The target is a bacterial 7-alpha-hydroxysteroid dehydrogenase: MDLGIRGKIALVTGASQGIGRAIALGLAQEGARVLAVARSAEKLEHLVHEIKASGGEAKAIPTDLGKSEELEGLLAQIQPFGPIELFLANTGGPRPSPAQELSPMDFRQAAENLLYPLVRLMEGLLPGMKAQGFGRVLAITSLAVKEPIENLALSNTLRAAVTGYLKTLSREVAPHGITVNTLAPGYTLTERVAEVFEYRAKQQGTSLEAALAQQAQQIPTGRLGRPEEIADVALFLLSSRSSYLTGQTVVVDGGFTRSLL

The starting binder is a nanobody: QVQLVESGGGLVQAGGSLRLSCAASGYISSSYEVGWFRQAPGKEREGVAAMMPGGGSILYADSVKGRFTISRDKGKNTVYLQMDSLKPEDTATYYCAAAYLDADHDGSIHWGQGTQVTVSS

Computed backbone of the complex, before any changes:
């Protein structure tokens, strides 16, 4: 299947590791010109070098999206590249906590990191997409948007807020050839997740394999997903081929969630 | 950002006691796994004690069961390791750790810088 994205400009946030990195790599492999955003300049340069070594195009733009001035700087830096046609919104999740241990300030900070930057980015990117008559917006969220997850009160709240905003937006921009979707990944064996399982294995005096198997018992496929498996779905949702799919939450979780809708 | 700072290490005679403290500069909720590791010279870092999240179980290495007690003061954002009946074999650098795995398919481990415990004969 030709994804029809060769030469298109893609903005990828949270691109330095994990799912965001896998998506940035996949977009570059399909011929997109990748603008990679994350806080770590070092990790971004490693990604850019890997893409360029494979014949792709990429540029690193170190940015803390939770800081308004840096976000404005990002929007200015991407202007010379022309309209952003493909936008992947990815952020790390907020810290785990029971709801009763959180203050209003905790929620304010989570909104500054997960919601407000997304709204500002859409404000900056949509005019170019409308002028082109083409756009693909995808946000990586969480299974928290299907049902609340124990001890993830910030994620449960803010990922739902993101989903509600993007659903509303999708209906408004659909006449302009712009699709807006979210992807809710299940347990995915990223570098950080692997480190946590190694930590657990050392604490329990067990092997890494045993620690992973214990977690996988709850997952119908019997294993955690790979970042590339999430990225494959994300690439289709960002492709020219997904033009009738908008306003949706697409769950990629090895069958973990039980909800019908 | 979470930063962990251990204190309470030092030199103690065999049979003695020490209490290690681990102060966190960022908020660590009850949903974090917290624990202690140690590393003796020339050996790999090993788990000593852990408190699982959300009222979960407490785990101890076999070599320290009955002698060491992990505890937590949520109000002070501090994790403790009470070490009783110390042996020369307990000589190591002790590290505090806090970790989480969430269904956002993300995770994090925060390590302290370590504090030295030396048990003399």
């Amino acid at each position: 299947m030709d994804l029809g994205i060769r030469g298109k400009i893609a903005l990828v946030t949270g691109a330095s590791q994990g799912i965001g990195r896998a998506i940035a790599l996949g977009l570059a492999q399909e011929g997109a010109r990748v603008l990679a955003v994350a806080r770590s300049a070092e990790k971004l340069e490693h990604l850019v070098h890997e893409i360029k070594a494979s014949g792709g195009e990429a540029k690193a733009i170190p940015t803390d999206l939770g800081k308004s001035e840096e976000l404005e700087g990002l929007l200015a830096q991407i202007q010379p590249f022309g309209p952003i046609e493909l936008f992947l919104a990815n952020t790390g999740g907020p810290r785990p906590s029971p709801a009763q241990e959180l203050s209003p300030m905790d929620f304010r900070q989570a909104a500054e990191n997960l919601l407000y930057p997304l709204v500002r980015l859409m404000e900056g990117l949509l005019p170019g997409m409308k002028a082109q008559g083409f756009g693909r917006v995808l946000a990586i969220t969480s299974l928290a948007v299907k049902e609340p997850i124990e001890n993830l009160a910030l994620s449960n709240t803010l990922r739902a807020a993101v989903t509600g905003y993007l659903k509303t937006l999708s209906r408004e921009v659909a006449p302009h050839g712009i699709t807006v979707n979210t992807l809710a990944p299940g347990y995915t064996l990223t570098e950080r997740v692997a480190e946590v399982f190694e930590y657990r294995a050392k604490q329990q005096g067990t092997s890494l394999e045993a620690a992973l198997a214990q977690q996988a018992q709850q997952i119908p496929t019997g294993r955690l997903g790979r970042p590339e498996e999430i990225a494959d779905v994300a690439l289709f949702l960002l492709s020219s081929r997904s033009s009738y799919l908008t306003g949706q939450t697409v769950v990629v979780d090895g069958g973990f969630t039980r909800s019908l809708l | 950002q979470v930063q962990l700072v251990e204190s309470g290490g030092g030199l103690v005679q065999a049979g003695g006691s020490l209490r290690l403290s681990c102060a966190a500069s960022g908020y660590i909720s009850s949903s974090y796994e917290v624990g202690w590791f140690r590393q003796a010279p020339g050996k790999e870092r090993e788990g000593v004690a852990a408190m699982m999240p959300g009222g979960g179980s407490i785990l101890y290495a076999d070599s320290v069961k009955g002698r060491f007690t992990i505890s937590r003061d949520k109000g002070k954002n501090t994790v403790y390791l009470q070490m009783d009946s110390l042996k020369p074999e307990d000589t190591a650098t002790y590290y505090c750790a806090a970790a989480y795995l969430d269904a956002d398919h993300d995770g994090s481990i925060h390590w302290g810088q370590g504090t030295q415990v030396t048990v003399s004969s």

The nanobody's CDR3 loop reaches into a pocket lined by target residues S142, I149 and Y187. Its framework rests against the target helix carrying Y199 and Q203, while CDR1 lies along the target loop around P96. Numbering is sequential along each chain and follows no antibody scheme. All structures and binding effects here are computed predictions; none are measured.

Each trial modifies the parent, meaning the best design so far. Substitutions are always in the binder.

Trial 1 makes G35->R and G107->D. G35 only grazes target Y199 and Q203, and G107 sits loosely by target R192, V193 and V196. According to the structural model, the pair sharply decreases binding, so the parent stays. The variant cannot be placed reliably, leaving no contacts to explain the loss, though charged side chains may not fit where the glycines sit.

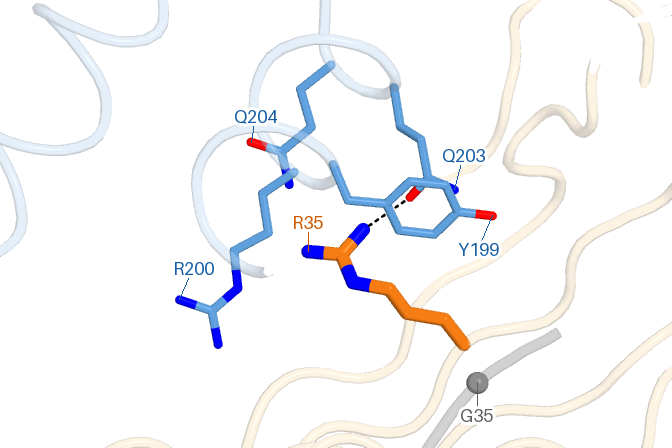
G35->R near target Y199, R200, Q203 and Q204, with the old side chain gray, the new one orange and target residues blue. Each close-up shows one of several predicted models, with close polar atoms joined by dashes; some don't hold up in repeat predictions, and the text doesn't count them.

Trial 2 tries S30->Y and L59->R. S30 hydrogen-bonds to target E101, and L59 in CDR2 brushes target Q204. With both present, predicted binding appears about the same, and neither is kept. Y30 finds no lasting partner, but R59 rests against Q204 and binder S31 gains a hydrogen bond to the backbone of target S97. These changes may cancel out.

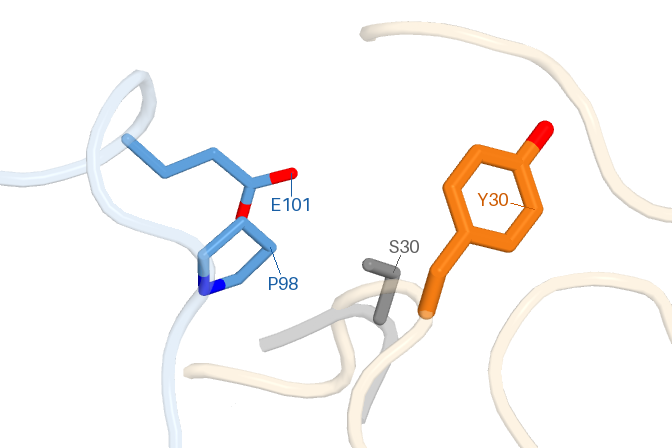
S30->Y beside target P98 and E101.

Trial 3 combines I28->T with A103->P. I28 has no stable contact, while A103 touches target I149. Predicted affinity goes up, and this variant becomes the parent. P103 keeps I149 and adds target L143 and Y187, although binder Y27 loses its hydrogen bond to target E101. Since T28 makes no stable contact either, proline's nonpolar ring is the likelier contributor, but the two are not tested separately.

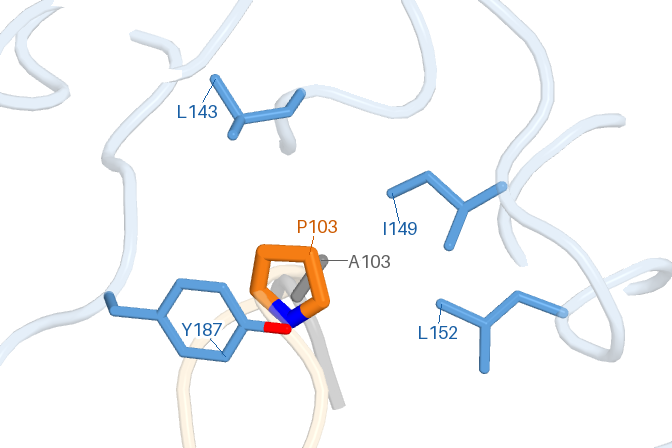
A103->P among target L143, I149, L152 and Y187.

Trial 4 makes S29->H and S31->E in CDR1. S29 hydrogen-bonds to the backbone of target P96, and S31 lies against target P96 and N151. The computed binding call is a loss, so the parent stands. E31 touches target P98 and hydrogen-bonds to N151, but H29 disengages. Binder S30 also loses its bond to target E101, and the framework loses contacts with target K202, suggesting that the larger residues shift the whole binder.

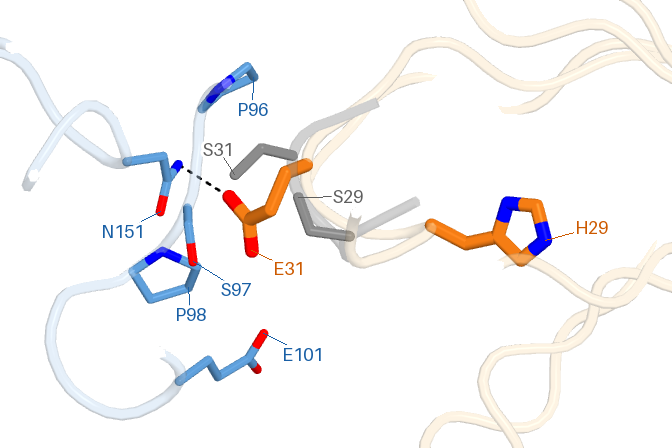
S31->E and S29->H near target P96, S97, P98, E101 and N151.

Trial 5 introduces D102->W and D104->L in CDR3. D102 touches target L152, while D104 hydrogen-bonds to target S142 and S155 and forms a salt bridge with R159. In the model, the pair decreases binding and is dropped. W102 meets target G93 and P94, and L104 moves to target L143, G186 and Y187, with a backbone bond to T188. This apparently fails to make up for the lost polar contacts and for binder P103 leaving I149 and Y187.

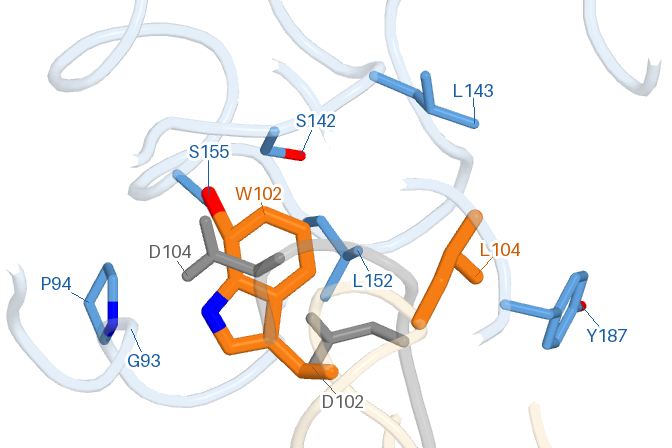
D104->L and D102->W, with the old binder laid onto the new pose, near target G93, P94, S142, L143 and Y187.

Trial 6 pairs Y32->L with D104->E. Y32 rests on target P96, and D104 has the polar contacts just described. With these substitutions, modelled binding appears diminished, and the parent stays. E104 retains the aspartate's partners, whereas L32 loses P96 and binder L101 loses target R200. Aromatic rings stack well on proline, so removing the tyrosine is a plausible cause, though the longer glutamate may also nudge CDR3.

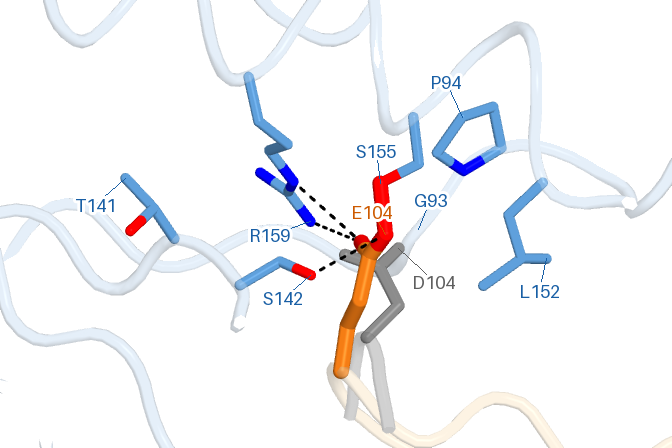
D104->E among target S142, L152, S155 and R159.

Trial 7 makes Y27->I and D104->S. Y27 has no persistent contact in this parent, and D104 still engages target S142, S155 and R159. Predicted affinity rises, making this the new parent. I27 only skims target R95. S104 gives up the salt bridge but stays against S142 and hydrogen-bonds to the backbone of target P185, while binder L101 gains target V196. A small polar residue may let the loop settle better, and a charge at 104 appears dispensable.

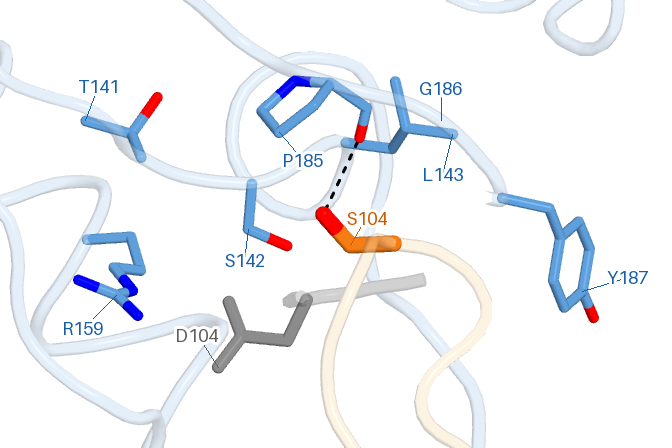
D104->S among target S142, L143, R159 and P185.

Trial 8 tests L101->Q and P103->L. L101 nestles among target Y187, V193, V196, F197 and R200, and P103 touches target I149 and Y187. The predicted binding call is essentially no change, so the parent is retained. Q101 preserves most of the packing and hydrogen-bonds to target R200 and Q215, while L103 keeps the proline's partners. Glutamine seems long enough to stand in for leucine, its new bonds perhaps offsetting its polarity.

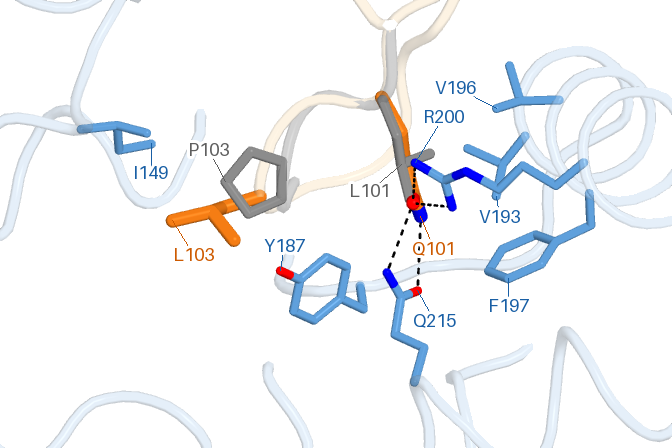
L101->Q and P103->L near target I149, Y187, F197, R200 and Q215.

Trial 9 brings T28->K and L101->N. T28 lightly touches target S97, P98 and E101, and binder L101 fills the largely hydrophobic patch around target V193 and F197. According to the model, binding decreases, and neither is kept. K28 stays peripheral, and N101 makes only glancing contact with the patch. Asparagine is polar and shorter than glutamine, so it probably leaves this space poorly filled.

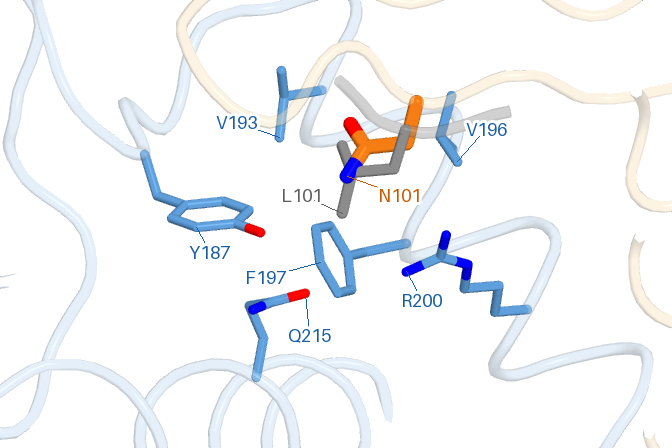
L101->N facing target Y187, V193, V196, F197 and R200.

Trial 10 makes S104->Y and G107->W. S104 contacts target S142 and P185, and the backbone of G107 hydrogen-bonds to target R192. In their presence, predicted binding appears greatly diminished, so the parent stays. Y104 spreads across target S142, L143, I149, P185 and G186, and W107 leans on target R192 and V196. Both positions lose their hydrogen bonds, and the large rings may keep the loop from seating properly.

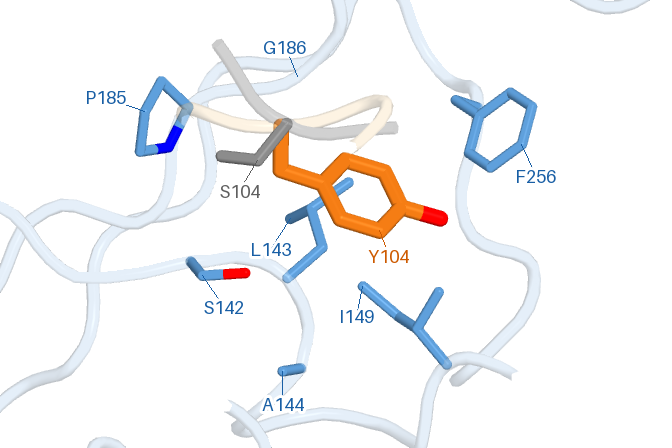
S104->Y among target S142, L143, I149, P185 and G186.

Trial 11 combines S31->Y and A99->F. S31 sits against target P96, and A99 against target Y199. Predicted affinity drops steeply, and the variant is set aside. Y31 trades P96 for target P98, N151 and a hydrogen bond to E101. F99 still touches Y199, but binder A97 no longer does, and binder L101 loses target R200. The phenylalanine may wedge the binder away from the helix.

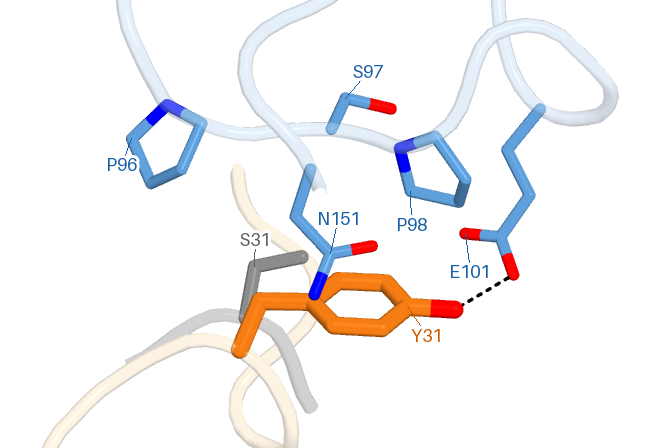
S31->Y beside target P96, S97, P98, E101 and N151.

Trial 12 tries A99->I and S104->Y, replacing the alanine on target Y199 and the serine by target S142 and P185. The computed call is a large loss, leaving the parent in place. I99 keeps Y199, but binder L101 again loses R200. Y104 leaves the serine's partners for target L143, I149, G186 and Y187, with a backbone bond to T188. Bulk at either position could be responsible, consistent with the previous two trials.

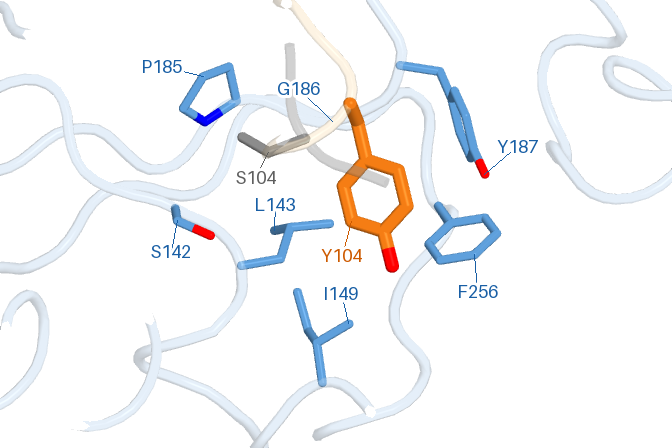
S104->Y near target S142, L143, I149, G186 and Y187.

Trial 13 makes H105->G and G107->A. H105 touches target I19 and P185, with a backbone hydrogen bond to T190, and G107 bonds to target R192. The model predicts increased binding, and the variant becomes the parent. G105 makes little contact, while A107 fits against target R192 and V193. Binder P103 gains target F256, and binder E33 and G47 gain backbone bonds to target Y199 and K202, respectively. Removing the histidine may free the loop to resettle, with alanine's methyl filling a small gap.

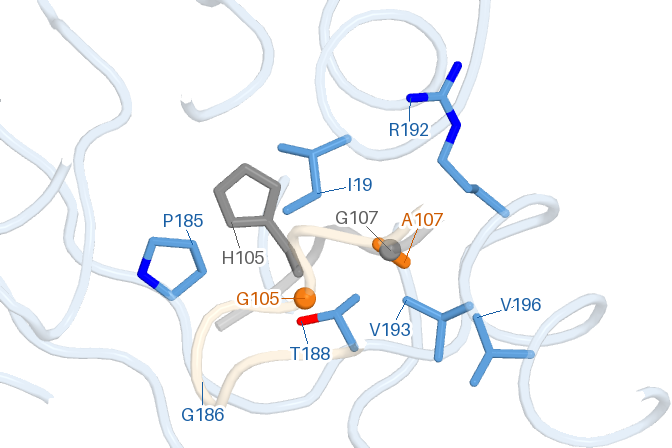
H105->G and G107->A near target I19, P185, R192 and V193.

Trial 14 pairs E33->Q with P103->S. E33 forms a salt bridge with target R200, and P103 lies against target I149, Y187 and F256. With both changes, modelled binding appears much weaker, so the parent stays. Q33 touches target Y199 but lacks the salt bridge, and S103 loses I149. Binder D106 also loses its salt bridge to target R159 and its hydrogen bond to target G93. Lost charge pairing and reduced nonpolar contact could both contribute.

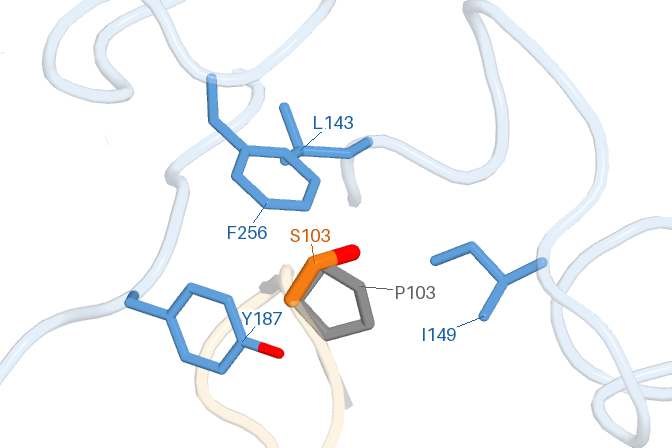
P103->S among target L143, I149, Y187 and F256.

The best design overall comes from trial 13 and carries Y27->I, I28->T, A103->P, D104->S, H105->G and G107->A. Its interface is modelled with confidence, and it is predicted to bind far better than the start.

Its sequence is: QVQLVESGGGLVQAGGSLRLSCAASGITSSSYEVGWFRQAPGKEREGVAAMMPGGGSILYADSVKGRFTISRDKGKNTVYLQMDSLKPEDTATYYCAAAYLDPSGDASIHWGQGTQVTVSS

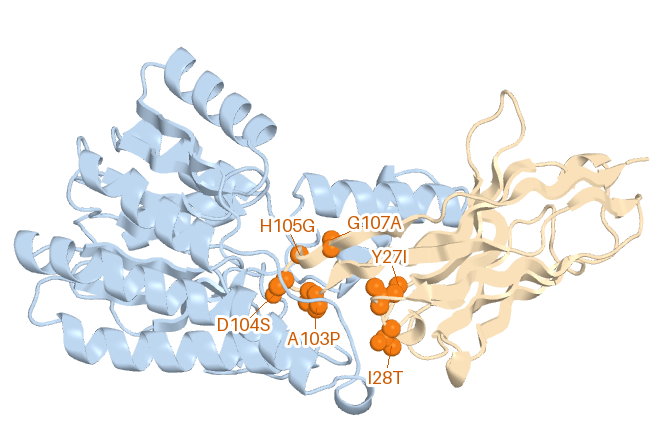
The final complex, with the target pale blue, the binder pale orange and side chains that differ from the start as orange spheres.

So what does this target want? Substitutions come in pairs here, so preferences at single positions are inferences. In the pocket, the predictions favor a CDR3 with leucine, or possibly glutamine, at 101 to reach target V193 and F197, and a nonpolar residue such as proline at 103 against target I149 and Y187. Small residues suit the positions nearby: serine at 104 for hydrogen bonding, glycine at 105 and alanine at 107.

The predictions also favor keeping binder E33 and D106 acidic, opposite target R200 and R159, and binder Y32 aromatic, against target P96. Binder F37, A97, A99, I109 and W111 form a nonpolar cradle for target Y199. The changes to avoid are those that accompany predicted losses: larger residues at binder positions 29, 31, 99 and 104, bulky or charged ones at 35 and 107, and short polar ones at 101 and 103.